# Tuning an antibody Fv against a PhoP family regulator

The target is a PhoP family transcriptional regulator from Actinomycetes, possibly a single domain of it.

Target sequence: MLAVQDVRLDPSTRQVWRGEREIRLSRKEFQLLHALMARPDDIVTRGELMADVWQTSFYTNSKTIDVHLGWLRRKLDDDPRNPTLITTHRGRGLRFESAAPVPG

Starting Fv, numbered sequentially along each chain: VH: EVQLVQSGAEVKKPGSSVKVSCKASGGSFSDSAFSWVRQAPGQGLEWMGVIVPLFGATNYAQKFQGRVTITADESTSTAYMELSSLRSEDTAVYYCARTDQLQNSKTSWGQGTLVTVSS VL: NFMLTQPHSVSESPGKTVTISCTRSSGNIGFDDLQWYQQRPGSAPTTVIYEDNKRPSGVPDRFSGSIDSSSNSASLTISGLKTEDEADYYCQSEVDDFFDIVFGGGTKLTVL

In silico complex, binder last:
Amino acid sequence: MLAVQDVRLDPSTRQVWRGEREIRLSRKEFQLLHALMARPDDIVTRGELMADVWQTSFYTNSKTIDVHLGWLRRKLDDDPRNPTLITTHRGRGLRFESAAPVPG
Amino acid sequence: EVQLVQSGAEVKKPGSSVKVSCKASGGSFSDSAFSWVRQAPGQGLEWMGVIVPLFGATNYAQKFQGRVTITADESTSTAYMELSSLRSEDTAVYYCARTDQLQNSKTSWGQGTLVTVSS
Amino acid sequence: NFMLTQPHSVSESPGKTVTISCTRSSGNIGFDDLQWYQQRPGSAPTTVIYEDNKRPSGVPDRFSGSIDSSSNSASLTISGLKTEDEADYYCQSEVDDFFDIVFGGGTKLTVL
């Protein structure tokens, strides 16, 4: 069981909760969330995500990460314009925050 | 529940274009992925490409790159596939297929649209 | 990137059990969602299995799906075989790059 902020993730059952609410995720959304929550506050590079979630060391574009992130954020109620769970670090990767960022 | 209704059969000449529509009902249109898949007579299923309307994101099979354009109109809940420079080997039934990412990953299929390319 | 290989045809008698295989050439088949579609002659495909082993509403429980990681394959099993099950069956997986879809070549099931 991983738990960061009010998000809980069980790798053995593939269940996810935000607070008390269970969240249904697709396999790729779950795998993406799992990869990020396993390393809270670490930037996970797009290359690492493609290797870990999509099983490839090479790719022609990374739109799949962005599309799945978009769906994941909507399901987690994580506003992409002012995210509190998952932040994008352009040119570097994605990070699951251990604490909500202070709004800038 | 989720239903996909495609436009009717078309007969086209070589070198022309065809645009097939796929009207969706039920679920969330913009959160769905819409793929186009074709099946030539006696052949298997062949993926052509996909659109995710929420993100305006498309991807096309390499075989069709440059000839296929997939679009979506959220106001009418309709996905479109346009295939240009038609040849006789493009004669096939064209299907739209929808996966609603908010509910489940089950794919729903349209009824198919026969496109016949002949002189 | 990878291929899904299915037998060209299988046949079995009513009431018996048939298994249709779908073998993935590279990458772990259990890592991506695997679907099975049924297509009767002249009809559109319909989903009989999604997310490896889940049945849509209205699909009988005699249809089941499974993954075998050791052979890197998926199986569609149909028990209590009925003549109405005679159809083409396709497996399908997502590939590495943005919803790029791979279909198996299809299996014709004949019920004799």

All structures and binding effects described here are computed predictions, not laboratory measurements.

## Variant 1: VH G56D and VH S105T

VH G56 in CDR-H2 has no consistent contact with the target, while VH S105 in CDR-H3 grazes target R24. What happens when the first becomes an acid and the second gains a methyl group?

Result: Predicted affinity is about unchanged, and the starting design remains the running best. Neither new residue settles against the target. VH Q103 loses its backbone hydrogen bond to target R24 and VL F31 leaves target V53, at little apparent cost.

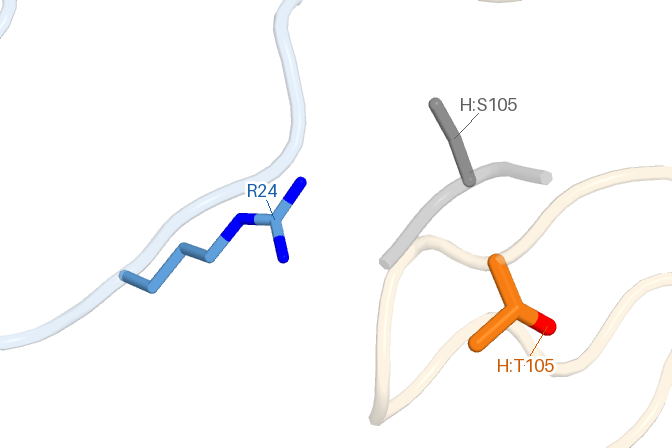
VH S105T near target R24, with the old side chain gray, the new one orange and the target blue. Throughout, dashed lines are the polar contacts of just the one model drawn; a bond that most other predictions lack is treated as absent in the text.

## Variant 2: VH Q101H

In CDR-H3, VH Q101 rests against target W71 and makes a backbone hydrogen bond to target K75. How does a histidine ring fare here?

Result: The variant ranks about level and is not kept. Histidine reproduces both interactions, which probably explains the tie.

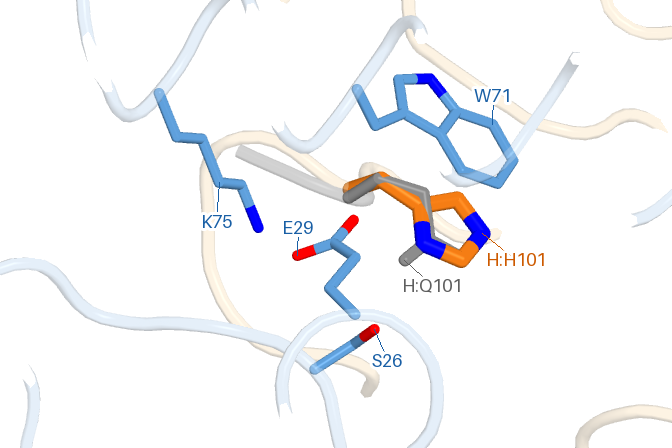
VH Q101H among target S26, E29, W71 and K75.

## Variant 3: VH V52L and VH A57S

Both mutations lie in CDR-H2, where VH V52 packs against target V67 and W71 and VH A57 just reaches target V67. What do a longer hydrophobe and an added hydroxyl do?

Result: The prediction hardly moves, and the running best stands. Leucine and serine keep their predecessors' partners, although VL F31 slips off target V53. The extra atoms seem to fit without finding anything new.

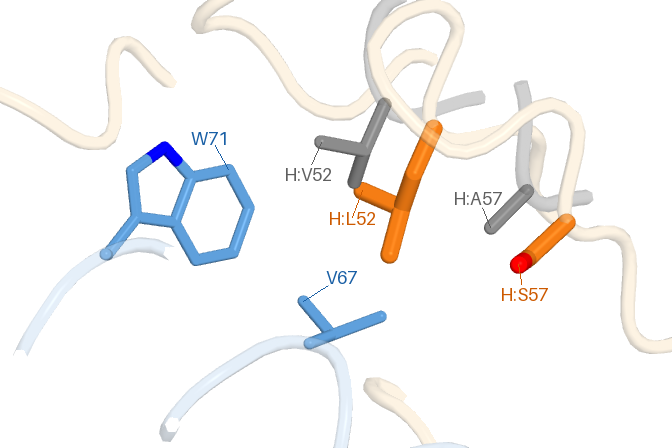
VH V52L and VH A57S beside target V67 and W71.

## Variant 4: VH N104D and VL F99L

VH N104 in CDR-H3 brushes target R24, and VL F99 in CDR-L3 lies against target V67 and W71. What comes of charging the first and swapping the second's ring for a branched chain?

Result: By the score it is a draw, so neither mutation carries forward. VH D104 still only brushes target R24, forming no salt bridge. VL L99 meets target H68 and W71, while VH V52 loses target V67, suggesting that the packing is merely reshuffled.

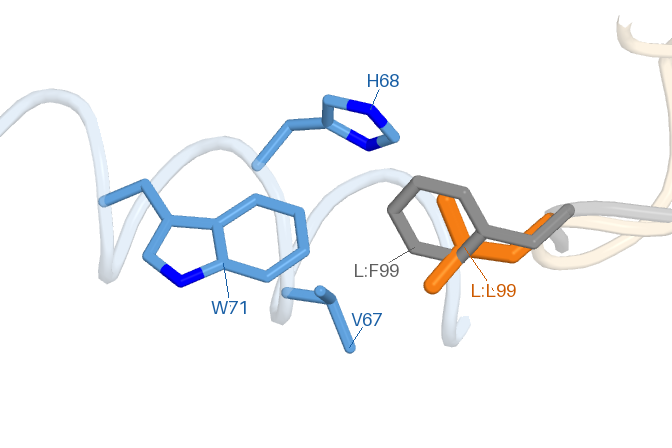
VL F99L with target V67, H68 and W71.

## Variant 5: VH Q101H and VL F31N

VH Q101 touches target W71 and K75. VL F31 in CDR-L1 spreads across target Q31, D52, V53 and Q55, with a backbone hydrogen bond to target Q31. How does the histidine combine with a small amide in place of this ring?

Result: Predicted binding holds steady, as does the running best. VH H101 keeps the glutamine's contacts. VL N31 packs only against target Q55 and makes a backbone hydrogen bond to target K28. VH V52 loses target V67, and VL N28 its bond to target Q55. The phenyl ring appears dispensable despite its broad footprint.

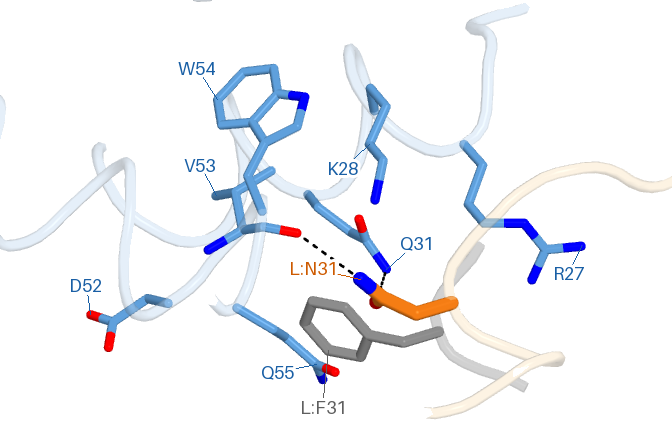
VL F31N near target K28, Q31, D52, V53 and Q55.

## Variant 6: VH L54F

VH L54 in CDR-H2 leans on target R74. Does an aromatic side chain make a difference?

Result: The two designs rank about equally, and leucine stays. Phenylalanine packs against target W71 instead, and VH V52 loses target V67. The gains and losses plausibly cancel.

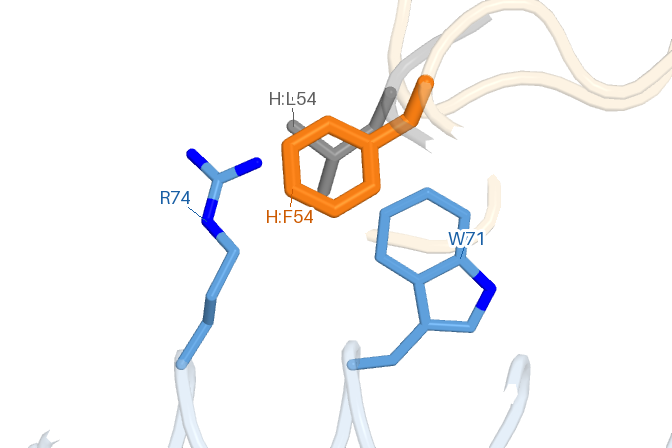
VH L54F beside target W71 and R74.

## Variant 7: VL F99H

VL F99 sits on the hydrophobic patch formed by target V67 and W71. What does a smaller, polar ring do there?

Result: The variant comes out ahead in the prediction and becomes the running best. Histidine itself only skims target M50, W54 and T64. However, VL D96 gains hydrogen bonds to target W54 and T64, and VL D32 bonds to target Q55. The benefit may be indirect, with the VL loops settling into polar contacts that the leucine of variant 4 does not produce.

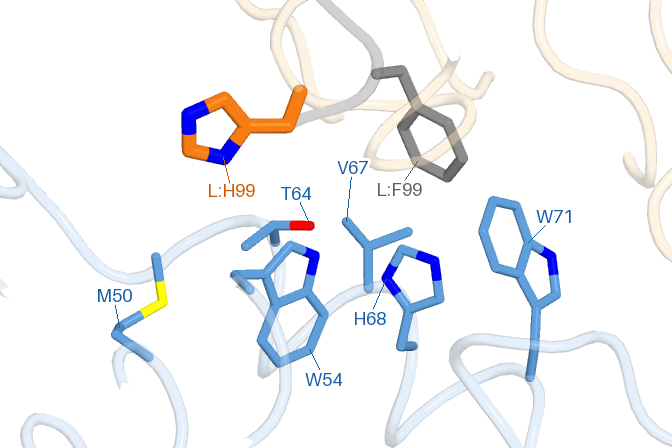
VL F99H amid target M50, W54, T64, V67 and W71.

## Variant 8: VH F55D and VH T58A

In CDR-H2, VH F55 covers V67, G70 and W71 on a target helix, and VH T58 makes a backbone hydrogen bond to target K63. How do aspartate and alanine compare?

Result: Predicted affinity decreases sharply, and both mutations are dropped. No reliable binding arrangement emerges, so the new contacts are unknown. Placing a charge on a nonpolar patch is a likely cause, though the alanine may contribute.

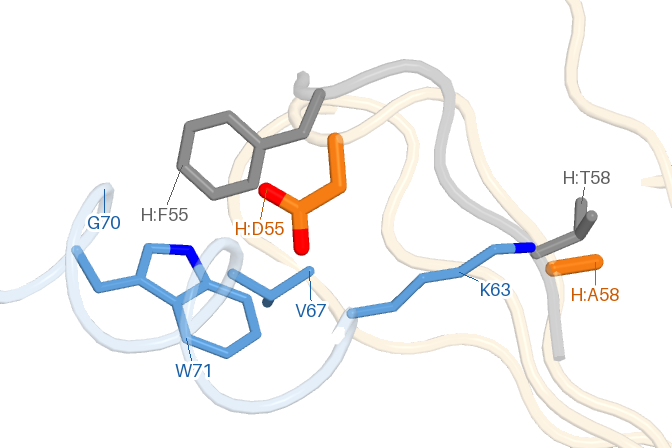
VH F55D and VH T58A overlaid on the earlier design's pose, with target K63, V67, G70 and W71.

## Variant 9: VH F55R

This time only VH F55 changes, again over target V67, G70 and W71. What about a long, positively charged side chain?

Result: Arginine ranks far worse and is discarded, with the complex too uncertain to interpret. Since variants with either charge fare badly, losing the ring is probably the problem. Target G70 has no side chain, which should leave a shallow hollow suited to phenylalanine.

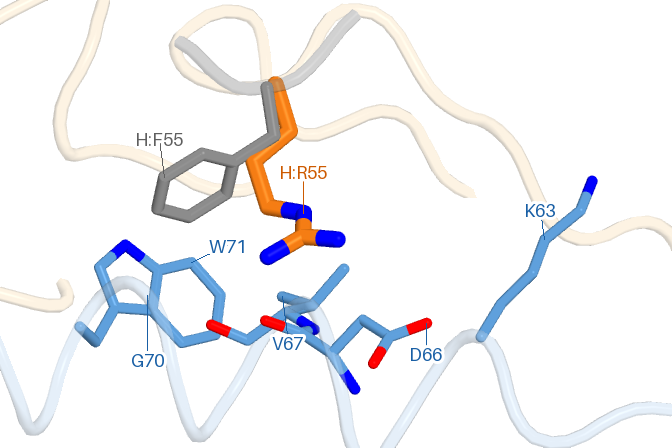
VH F55R overlaid on the earlier design's pose, near target D66, V67, G70 and W71.

## Variant 10: VH L102D and VH N104E

In CDR-H3, VH L102 packs against target K75, and VH N104 lightly touches target R24. How do these basic partners respond to acids?

Result: The prediction is essentially flat, leaving the running best in place. Neither acid makes a lasting contact, so a nearby opposite charge does not guarantee a salt bridge. VH D31 gains a backbone hydrogen bond to target W71, perhaps offsetting the one VH Q101 loses to target K75.

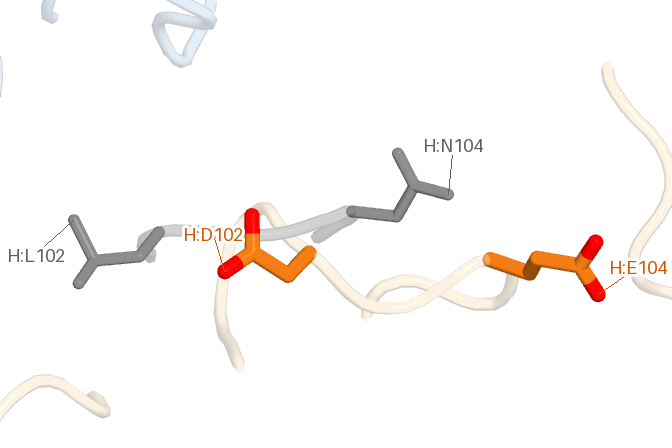
VH N104E and VH L102D, with the old binder overlaid on the new pose and no target residue near enough to draw.

## Variant 11: VL D52S and VL F98M

VL D52 in CDR-L2 forms a salt bridge with target R27. VL F98 in CDR-L3 lies along target K63, T64 and V67. What follows from a neutral serine and a flexible methionine?

Result: The pair is predicted to diminish binding and is set aside. Serine loses the salt bridge, and methionine retains only target T64 and V67. VL D96 also loses its hydrogen bonds to target W54 and T64 and its packing against target H68. Either mutation could be responsible.

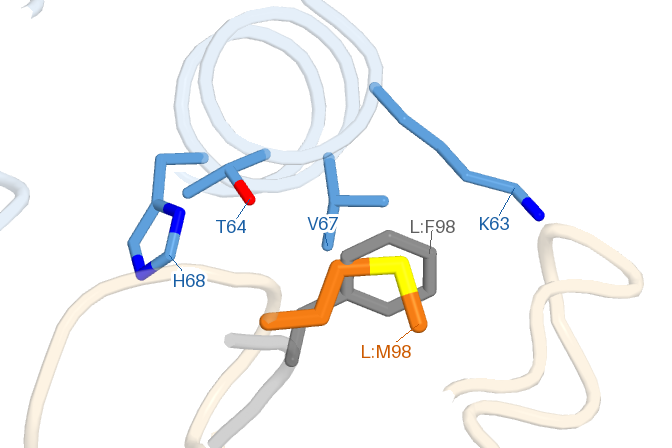
VL F98M alongside target K63, T64, V67 and H68.

## Variant 12: VL N28S and VL K54R

VL N28 in CDR-L1 makes a backbone hydrogen bond to target Q55, while VL K54 in CDR-L2 sits near the similarly charged target R24. Do two conservative swaps matter?

Result: Predicted affinity increases, and both join the running best. Serine keeps the backbone bond, and arginine still faces a positive charge. VL F31 gains a backbone hydrogen bond to target K28 but stops packing against target Q31. The bonds from VL D32 to target Q55 and VL D96 to target W54 disappear. These contacts do not readily explain the gain.

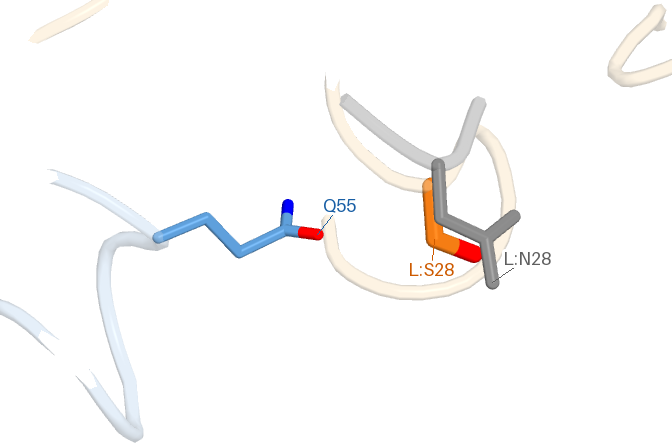
VL N28S next to target Q55.

## Variant 13: VH Q101H

In the running best, VH Q101 still packs against target W71 and bonds through the backbone to target K75. How does histidine behave in this background?

Result: It comes out far behind in the prediction, so glutamine stays. The local contacts survive and VH L102 gains target R74, but VH L54 loses target W71 and VH Q103 its backbone bond to target R24. Given the earlier ties with histidine, the cost seems to depend on how the surrounding loops now sit.

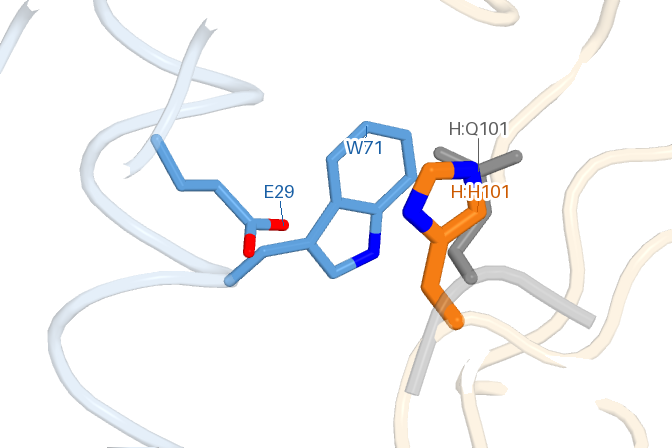
VH Q101H with target E29 and W71.

## Variant 14: VH N104D

VH N104 now packs against target R24 and hydrogen bonds to target K75. What happens when its amide becomes a similarly shaped acid?

Result: The variant is far inferior by the score and is not kept. Aspartate loses the bond to target K75 and scarcely reaches target R24, while VH L54 leaves target W71. Acids here are tolerated in variants 4 and 10, probably because the asparagine they replace has little contact to lose.

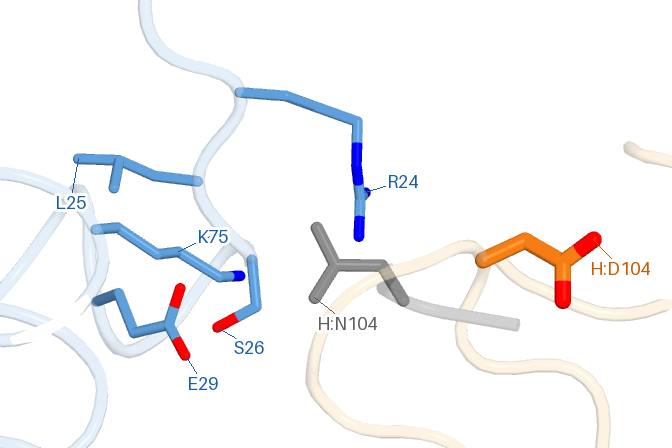
VH N104D near target R24, S26 and K75.

## Variant 15: VL D32I and VL R54L

VL D32 in CDR-L1 forms a salt bridge with target K28, whereas VL R54 faces the positive charge of target R24. What if both become hydrophobic?

Result: This pair ranks worse, and the running best is unchanged. Isoleucine trades the salt bridge for a backbone hydrogen bond to target R27, and leucine grazes target R24. VH L102 gains target W71, but VH N104 stops packing against target R24 and VL F31 loses its bond to target Q31. These losses may outweigh any relief from repulsion.

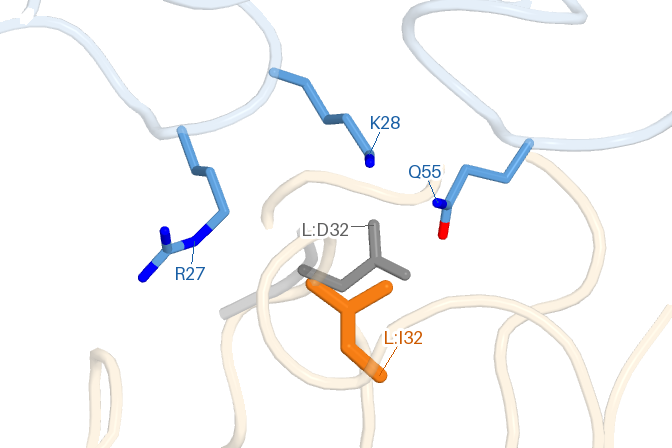
VL D32I beside target R27, K28 and Q55.

## Variant 16: VH N104Y and VL G30K

VH N104 engages target R24 and K75, and VL G30 in CDR-L1 makes a backbone hydrogen bond to target R27. How do much larger residues fare?

Result: A large decrease in predicted affinity rules the pair out. Tyrosine packs against target R24 and S26 but lacks the bond to target K75, while lysine keeps the backbone bond. The missing bond, a positive charge near target R27, or the loss of glycine's flexibility could each contribute.

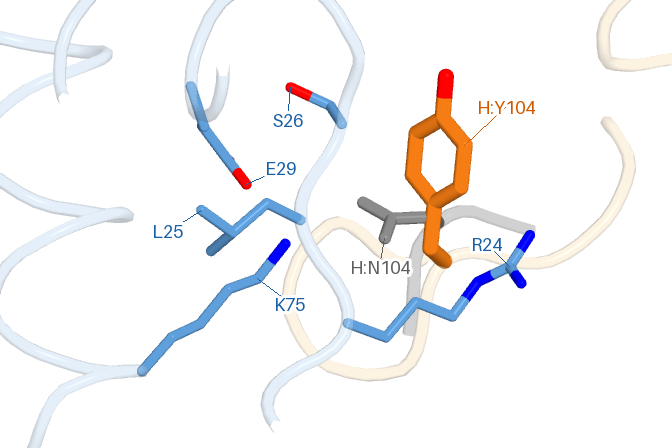
VH N104Y among target R24, S26 and K75.

## Variant 17: VL F98Y

VL F98 rests on target K63, T64 and V67. What does a hydroxyl on its ring change?

Result: Tyrosine is predicted to diminish binding greatly, and phenylalanine remains. The ring keeps its partners and a backbone hydrogen bond to target T64 appears, while VH T58 loses its own to target K63. That exchange does not explain so large a drop.

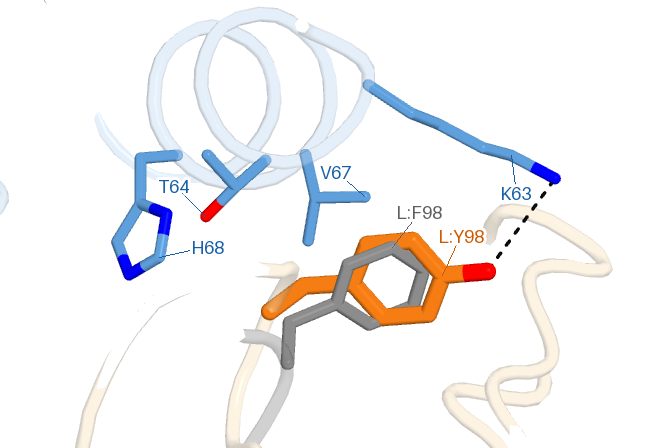
VL F98Y against target K63, T64, V67 and H68.

## Variant 18: VH L102M and VL F31N

VH L102 packs against target K75. VL F31 touches target Q55 and makes backbone hydrogen bonds to target K28 and Q31. What do methionine and asparagine do together?

Result: They are predicted to boost binding, giving a new running best. Methionine stretches across target W71, R74 and K75. Asparagine keeps target K28 and Q55 but loses Q31, and VH N59 gains a hydrogen bond to target N61. Methionine's longer, flexible chain plausibly suits the tryptophan and the nonpolar stems of the basic residues, but neither mutation is tested alone.

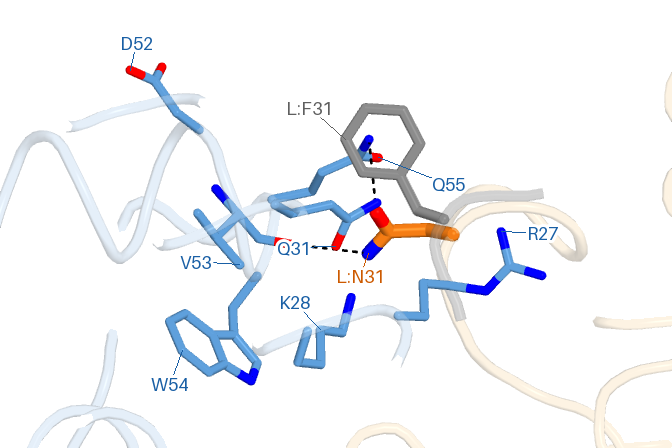
VL F31N with target R27, K28, Q31 and Q55.

## The final design

Variant 18 is the overall best and ranks far better than the start, with a confidently predicted interface. It carries VH L102M along with VL N28S, F31N, K54R and F99H.

Final sequence: VH: EVQLVQSGAEVKKPGSSVKVSCKASGGSFSDSAFSWVRQAPGQGLEWMGVIVPLFGATNYAQKFQGRVTITADESTSTAYMELSSLRSEDTAVYYCARTDQMQNSKTSWGQGTLVTVSS VL: NFMLTQPHSVSESPGKTVTISCTRSSGSIGNDDLQWYQQRPGSAPTTVIYEDNRRPSGVPDRFSGSIDSSSNSASLTISGLKTEDEADYYCQSEVDDFHDIVFGGGTKLTVL

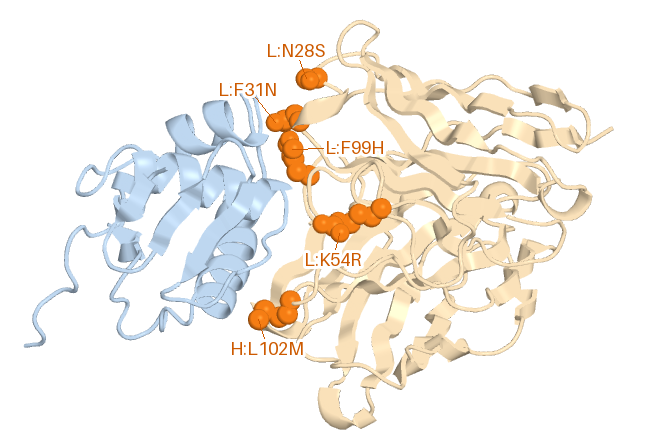
The whole final complex, with the target pale blue, the binder pale orange and side chains that differ from the start as orange spheres.

## What this target wants from a binder

The predictions favor hydrophobic cover for the target helix bearing V67, G70 and W71. VH F55 appears central, supported by VH V52, L54 and M102 and by VL F98.

They also favor acids placed to pair with the target's basic residues: VH D31 with target R74, VL D32 with target K28, VL D33 and D52 with target R27, and VL E51 with target R24. Near target K75, neutral amides are preferred at VH Q101 and N104. Histidine suits VL position 99, where it ends up against target W54 while VL D96 hydrogen bonds to target W54 and H68.

The predictions argue against a charge at VH position 55, tyrosine at VL position 98, and combinations that remove the VL salt bridges or enlarge VH N104 and VL G30. They also disfavor VH Q101H and VH N104D in the improved design, although both look harmless earlier, so a neutral mutation needs checking again whenever its background changes.